The target is a UspA domain-containing protein from Actinomyces.

Target sequence: MAIVLSYHGNRESEAALQEALRLADVRRTSVVVVLARRESEDDARTAEDAEELLWSHLRHADIPFEIRHTQHEQEVADAVLDAAEEISADLIVLGLRPGGSGRTTVGPNASRILLDAPCPVVTTTTHR

Starting binder sequence: MDYEDLTLDEFVEALVERFRERAKERGISDDDLVEIFSDFLEAFRENDSVVLINPDGLDFEVL

Folding the sequences together gives this model.
């Protein structure tokens, strides 16, 4: 029994991390964290911060975990869906960013995960 | 240049297409599906977390 989390270190994925840790504790499961890596200037800077933030949370969590890095050419959705199938995940957790008013969108990786998941998907936001 | 962000309407349409046959087995019309998934998006905006897709059923749950 395991949870797959999509994480990039931004606000929506931070909320997703907290929810995944909370669910794993309640369900007594492990978490496989798929850490997204991208080449862009924002992705490169965020990747360093994201991994450090991730470790700061995980080192204090009493929950078994594994961190998986996406390959340079790998789409995040593929990494998440592949991990979920491989471990027979019970749940996928991801953050969704509601857009600005009147322009909310669902990104291509999020939409693929939501449409193709082999298990339920928990979504989170940072409303507060 | 092929950016594939979905608007909310497009995402609801994709969800309806994905689950239409399962919904028909339960007597749920396409119009009902649109309402169900639109209600999910409204709940998503109002709550910290929801389960959107359940392979065993057409439902969502506020956590």
């Amino acid at each position: 029994m395991a949870i797959v989390l999509s994480y990039h270190g931004n606000r929506e994925s931070e909320a997703a991390l907290q929810e995944a840790l909370r669910l794993a504790d309640v369900r007594r499961t492990s978490v496989v964290v798929v850490l997204a890596r991208r080449e862009s200037e924002d992705d490169a800077r965020t990747a360093e911060d994201a991994e450090e933030l991730l470790w700061s949370h995980l080192r204090h969590a009493d929950i078994p975990f594994e961190i998986r890095h996406t390959q340079h050419e790998q789409e995040v959705a593929d990494a998440v869906l592949d991990a979920a199938e491989e471990i027979s995940a019970d749940l996928i957790v991801l953050g969704l960013r509601p857009g600005g008013s009147g322009r909310t969108t669902v990104g291509p990786n999020a939409s693929r995960i939501l449409l193709d998941a082999p298990c339920p998907v928990v979504t989170t936001t940072t409303h507060r | 240049m092929d950016y594939e962000d979905l608007t909310l309407d497009e995402f609801v349409e994709a969800l309806v297409e994905r689950f239409r046959e399962r919904a028909k087995e339960r007597g749920i019309s396409d119009d009902d599906l649109v309402e169900i998934f639109s209600d999910f998006l409204e709940a998503f905006r109002e709550n910290d977390s929801v389960v959107l897709i359940n392979p065993d059923g057409l439902d969502f749950e506020v956590l």

All structures and outcomes described here are computational predictions, and none was checked by experiment.

Trial 1 combined the binder mutations D48->E and S49->G and gave what was probably a worse binder, according to the prediction. In the starting design, loop residue D48 had formed a backbone hydrogen bond with target T125, and S49 had hydrogen-bonded to target E19. The variant could not be placed reliably on the target. Glycine removed a hydroxyl and may have loosened the loop, but neither mutation was tried alone.

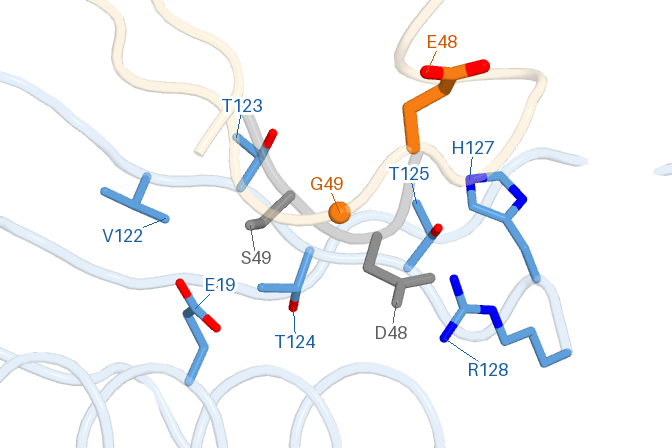
S49->G and D48->E laid onto the earlier pose near target E19 and T125, with old side chains in gray, new ones in orange and target residues in blue. These views use one predicted model apiece and draw its polar contacts as dashes; the text follows the consensus of the predictions, so the two can differ.

In trial 2, the variant with L6->E, E46->S and V51->T was predicted to bind worse than the starting design. Binder L6 had shared a backbone hydrogen bond with target V106, whereas E46 only grazed target H127, and strand residue V51 lay loosely against target P120 through V122. No dependable pose emerged. Making two nonpolar positions polar may have been costly, though the three effects could not be separated.

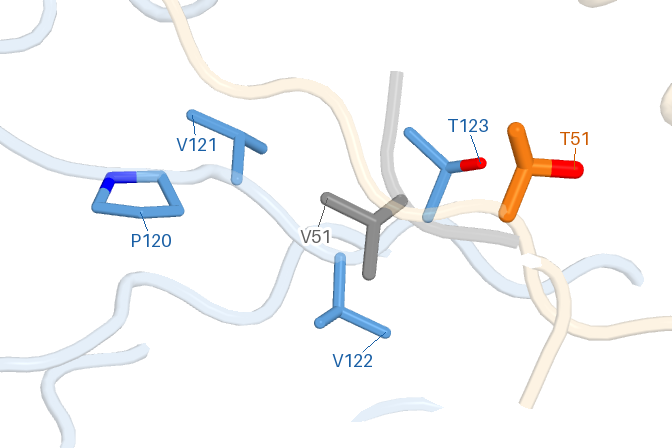
V51->T beside target P120, V121, V122 and T123.

In trial 3, predicted binding by the F11->S variant trailed that of the starting design. From the binder's first helix, F11 had rested against target V106, S111 and L114. With serine there, the binder's position became uncertain. A small polar side chain presumably could not cover this largely hydrophobic patch.

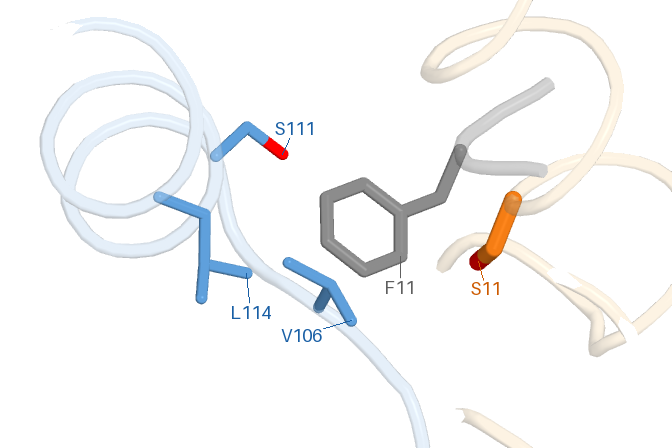
F11->S facing target V106, S111 and L114.

For trial 4, L52->I with P55->V, the computed result was weaker binding. Binder strand residue L52 had touched target L114 and paired its backbone with target V121, while P55 only brushed target A117. The variant had no reliable placement. Both new residues branch close to the backbone and might have fitted poorly, but the contacts did not identify a cause.

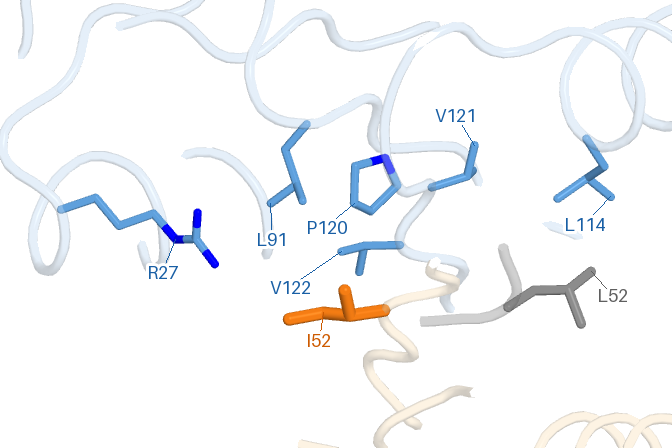
L52->I laid onto the earlier pose near target L114, V121 and V122.

In trial 5, L6->E and L15->Q together pushed predicted binding downward. Binder L6 had been bonded through its backbone to target V106, and L15, in the first helix, had leaned on target L115. The complex could not be modelled with confidence. Glutamine is a poor partner for a leucine, but L6->E had also been present in trial 2, so either mutation could have been responsible.

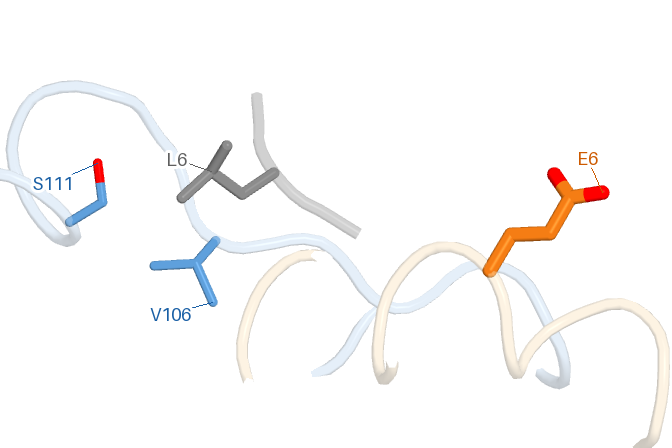
L6->E laid onto the earlier pose near target V106 and S111.

Trial 6, D5->E with F11->L, was predicted to yield a better binder. Binder loop residue D5 had lain against target T105 and G107, and the longer glutamate formed a hydrogen bond with T105. L11 kept the contacts with target V106 and S111 but met L115 in place of L114, which binder L52 also ceased to touch. Unlike serine, leucine preserved the hydrophobic character of position 11. Both mutations were carried forward.

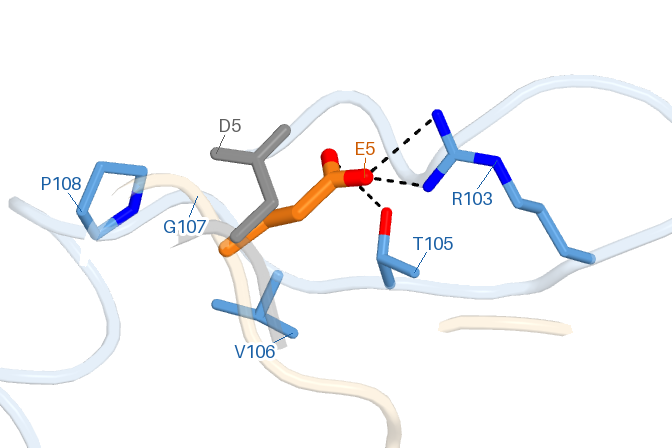
D5->E near target T105, G107 and P108.

Next to the best design so far, the trial 7 variant, Y3->I with V50->L, bound worse in the model. Both binder loop residues had been marginal contacts, Y3 with target P108 and V50 with target V122 and T123. The variant found no trustworthy pose, a result that such light contacts did not explain.

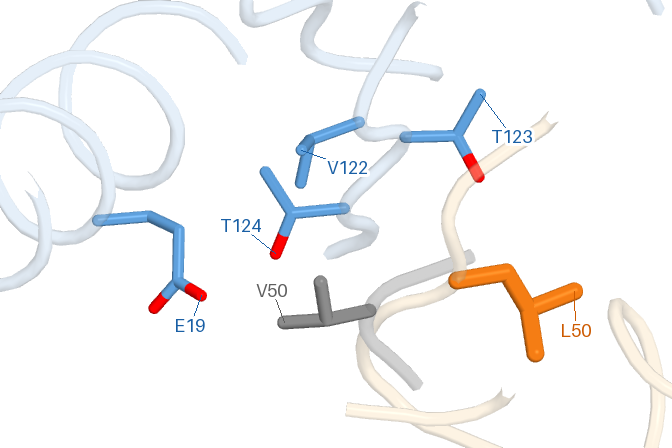
V50->L among target E19, V122, T123 and T124.

In trial 8, predicted binding with F44->I and V50->P surpassed that of the best design so far. In the binder's second helix, I44 retained the contacts of F44 with target L96 and T123, added T125, and moved its backbone hydrogen bond from target H127 to T125. P50 settled against target E19 and T124, where valine had made little contact.

New hydrogen bonds also joined the backbones of binder L8 and V51 to target T104 and T123, respectively, and binder F40 reached target L114. Proline may have stiffened the approach to the binder's strand, although the gain belonged to the pair. Both were kept.

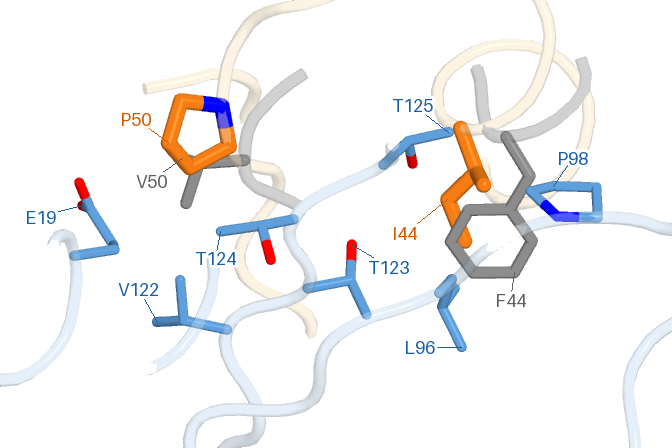
F44->I and V50->P near target E19, L96, T123, T124 and T125.

Trial 9, L15->F with L63->I, left computed binding essentially unaltered. Binder F15 only skimmed target L115, against which leucine had sat firmly, and the terminal I63 touched target V122 just as L63 had. Binder L11 gained contact with target L115 as R18 lost it, and L52 reached target P120. These exchanges may have balanced out, and neither mutation was retained.

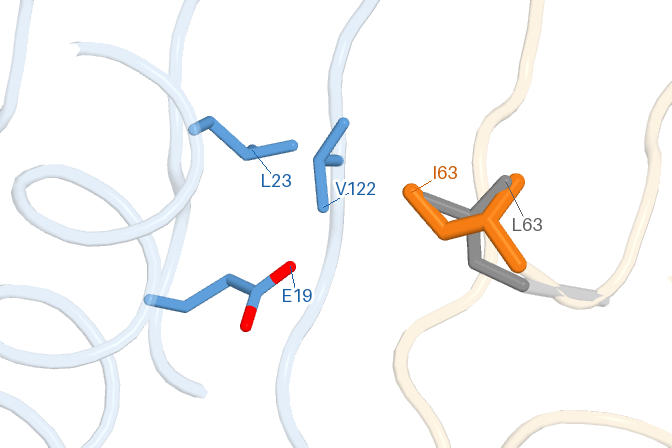
L63->I near target E19, L23 and V122.

In trial 10, E5->S and L8->Q drove predicted binding sharply downward. Binder S5 lost the glutamate's hydrogen bond to target T105 and scarcely reached P108. L8, in the first helix, had held target T104 through both close contact and a backbone hydrogen bond, but Q8 made no lasting contact. The backbone bonds from binder L6 to target V106 and from binder I44 to target T125 also disappeared. Shortening one side chain and making the other polar apparently released this target loop.

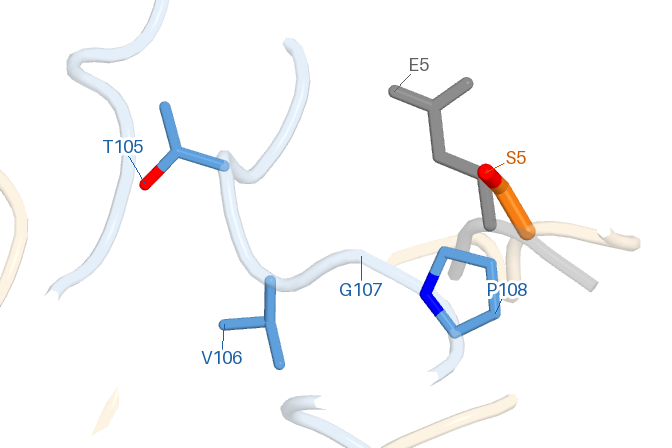
E5->S beside target T105 through P108.

Trial 11 made the single reversion L11->F, and the model indicated a much worse binder. In the best design so far, L11 touched target V106, and phenylalanine extended this to S111, L114 and L115. However, binder L8 lost its backbone bond to target T104, F40 left target L114, and I44 left target T123. New contacts from binder N47 and L52 did not compensate. The larger ring probably displaced its neighbors in this version of the interface, so touching more of the target was no advantage.

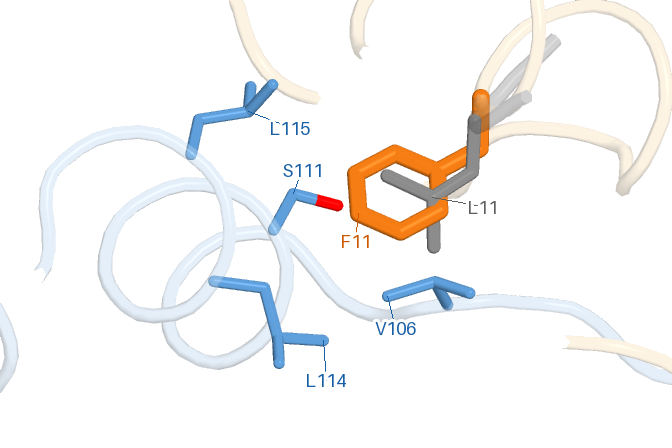
L11->F against target V106, S111, L114 and L115.

Compared with the best design so far, the trial 12 variant, E5->M with L11->F, was predicted to bind far worse. Binder M5 lay along target T105, V106 and G107 but lacked the glutamate's hydrogen bond to T105. F11 again spread to target S111 and L114, and the backbone bond between binder L8 and target T104 again broke. Since L11->F alone had caused a large loss, little could be concluded about methionine.

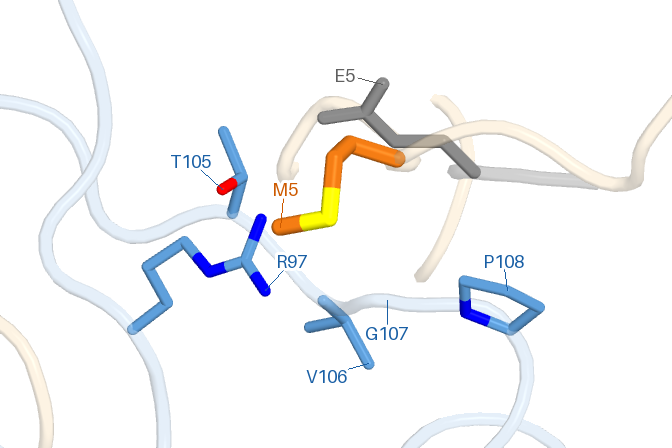
E5->M near target R97, T105, V106 and G107.

In trial 13, modelled binding with E5->S, L8->Q and L52->T fell far behind that of the best design so far. Binder S5 and Q8 held no steady contacts, giving up target T105 and T104, while T52 touched target V122 as leucine had. The binder shifted: R18 traded its salt bridge with target D116 for looser contact and a hydrogen bond to the backbone of A117, and L6 and F40 let go of target V106 and L114. The first two mutations had already been damaging in trial 10, leaving the role of threonine unclear.

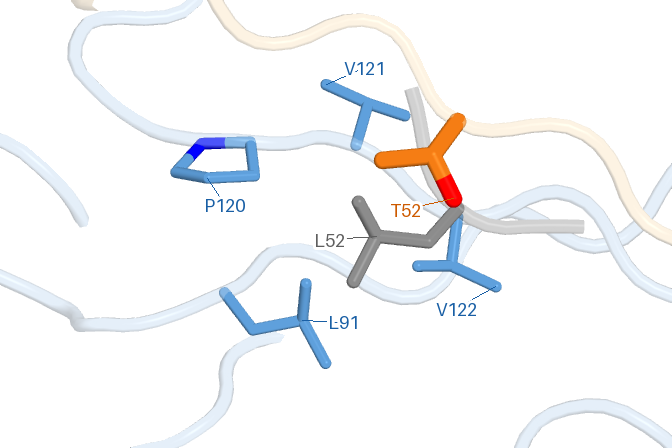
L52->T near target L91, P120, V121 and V122.

The computation for trial 14, E5->H with I44->H and R45->S, gave much weaker binding. Binder E5 had hydrogen-bonded to target T105, I44 had fitted against target L96, T123 and T125, and R45 had rested on target T104. No reliable pose remained. A polar histidine may have been ill suited to the surface around target L96, but any of the three mutations could have contributed.

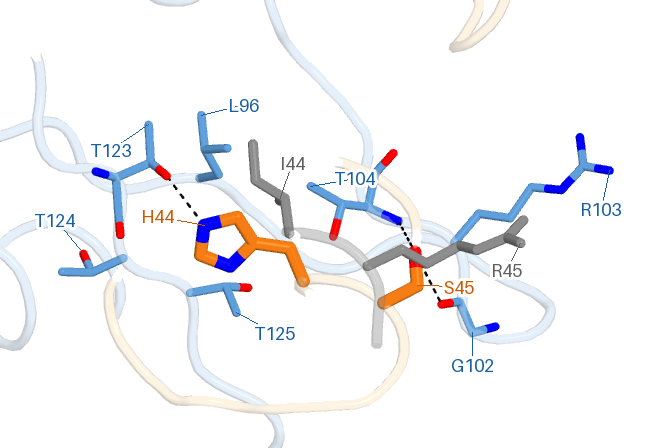
I44->H and R45->S near target L96, T104, T123 and T125.

In trial 15, L8->Y and D48->Y pushed predicted binding upward. Binder Y8 preserved the backbone bond and contact with target T104 and also reached V106. Y48 merely grazed target T125, much as D48 had grazed H127. Elsewhere, binder L11, F40 and N47 gained contacts with target L115, T123 and P98, respectively, while I44 and P50 lost some of their hold on target T123 through T125. The broad ring at position 8 offered the more evident explanation, though it was not tested alone. Both tyrosines were carried forward.

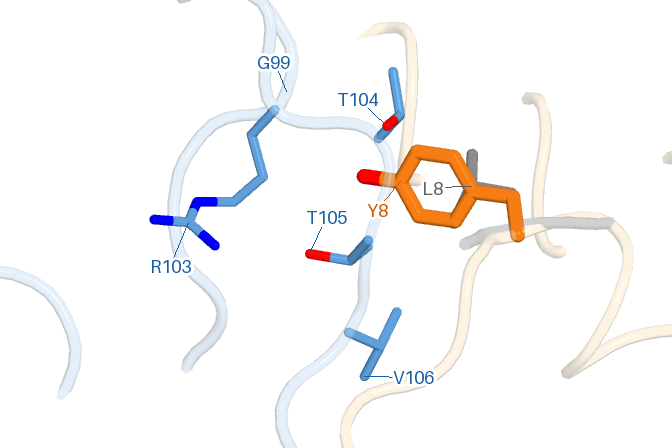
L8->Y beside target T104, T105 and V106.

Trial 16, L11->A, produced a far worse binder by prediction. Binder L11 had been nestled against target V106, S111 and L115, and the alanine variant could not be positioned with confidence. Together with the serine and phenylalanine results, this suggested that the site needed substantial hydrophobic bulk but was filled better by leucine than by an aromatic ring.

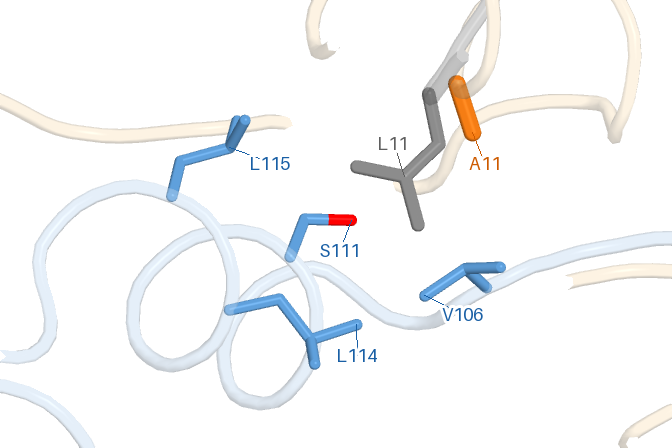
L11->A facing target V106, S111, L114 and L115.

Set against the best design so far, the I53->F variant of trial 17 was expected to bind better. Binder strand residue 53 kept its backbone hydrogen bond with target V121 but no longer pressed against it. Farther away, binder E5 left target T105 for a salt bridge with R97 and contact with P108. Binder Y8 gained a hydrogen bond to the backbone of target T105, and L6 lost its bond to target V106. The local contacts did not explain the gain, which may have come from a subtle reseating of the binder. F53 was kept.

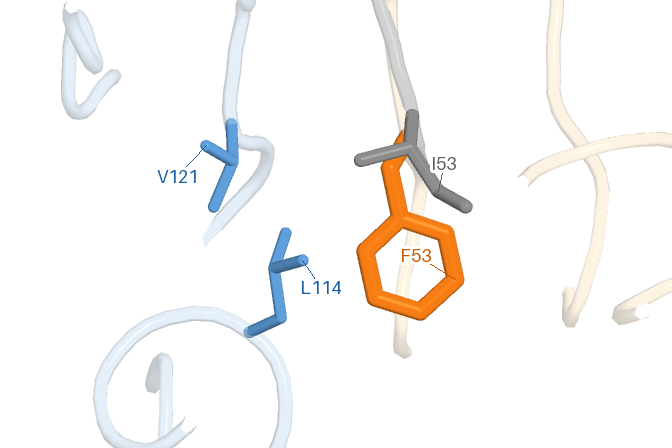
I53->F near target L114 and V121.

In trial 18, predicted binding with D2->N, E5->D and N47->G exceeded that of the best design so far. Binder position 2 had no steady target contact before or after, and D5 maintained the salt bridge with target R97 and the contact with P108. Binder N47 had only skirted target T124 through H127, whereas the backbone of G47 hydrogen-bonded to T125.

Nearby, binder S49 settled onto target T124 and T125 and bonded to the backbone of T125, although L63 left target V122. Glycine permits unusual backbone angles and may have let this loop approach more closely, but its effect was not isolated. All three mutations were retained.

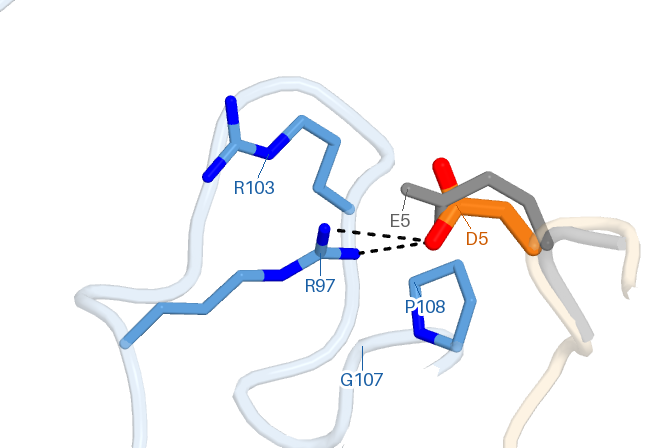
E5->D near target R97, G107 and P108.

For trial 19, V51->I, computed binding was about the same. Binder I51 kept the backbone pairing with target T123, though a further hydrogen bond to that residue was lost. This strand position appeared to work mainly through its backbone, so an extra methyl group offered little, and valine stayed.

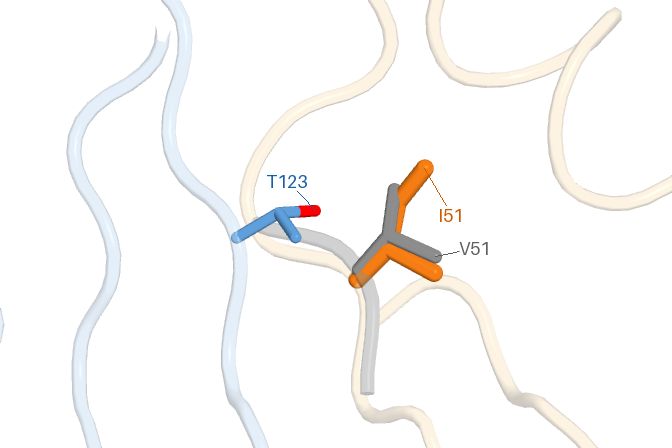
V51->I beside target T123.

The best design overall came from trial 18. It had a confidently modelled interface and was predicted to bind far better than the starting design. It carried D2->N, L8->Y, F11->L, F44->I, N47->G, D48->Y, V50->P and I53->F, with position 5 restored to aspartate.

Final binder sequence: MNYEDLTYDELVEALVERFRERAKERGISDDDLVEIFSDFLEAIREGYSPVLFNPDGLDFEVL

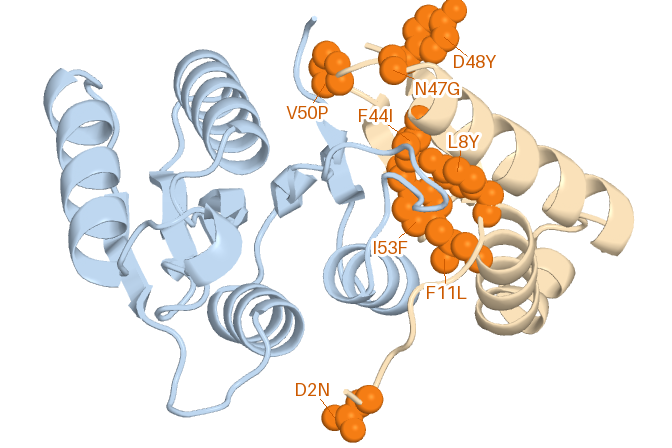
The final complex, with the target in pale blue, the binder in pale orange and side chains that differ from the start as orange spheres.

For this target, the predictions favored hydrophobic cover over V106, S111, L114 and L115, supplied by binder L11, A14, L15 and F40. Position 11 gave the clearest preference, for leucine. At the margins, binder R18 formed a salt bridge with target D116, and Y3 lay against target R112 and L115. The favored designs held the neighboring target loops with an acidic residue at binder position 5, near R97, a tyrosine at position 8, against T104 and T105, and a nonpolar residue such as isoleucine at position 44, against L96.

The predictions also favored a binder strand paired with the target's own, with the backbones of V51 and F53 bonded to target T123 and V121, and L52 resting on target V122. Phenylalanine was preferred to isoleucine at position 53, while valine and isoleucine served equally at 51. In the loop leading into this strand, binder G47 and S49 engaged target T125, and P50 met target E19.

The changes to avoid, on these predictions, were a small residue or a return to phenylalanine at binder position 11. Polar replacements at positions 6, 8, 15 and 44, and loss of the acid at 5 or the serine at 49, were also disfavored, though less certainly, because each was tried only alongside other mutations.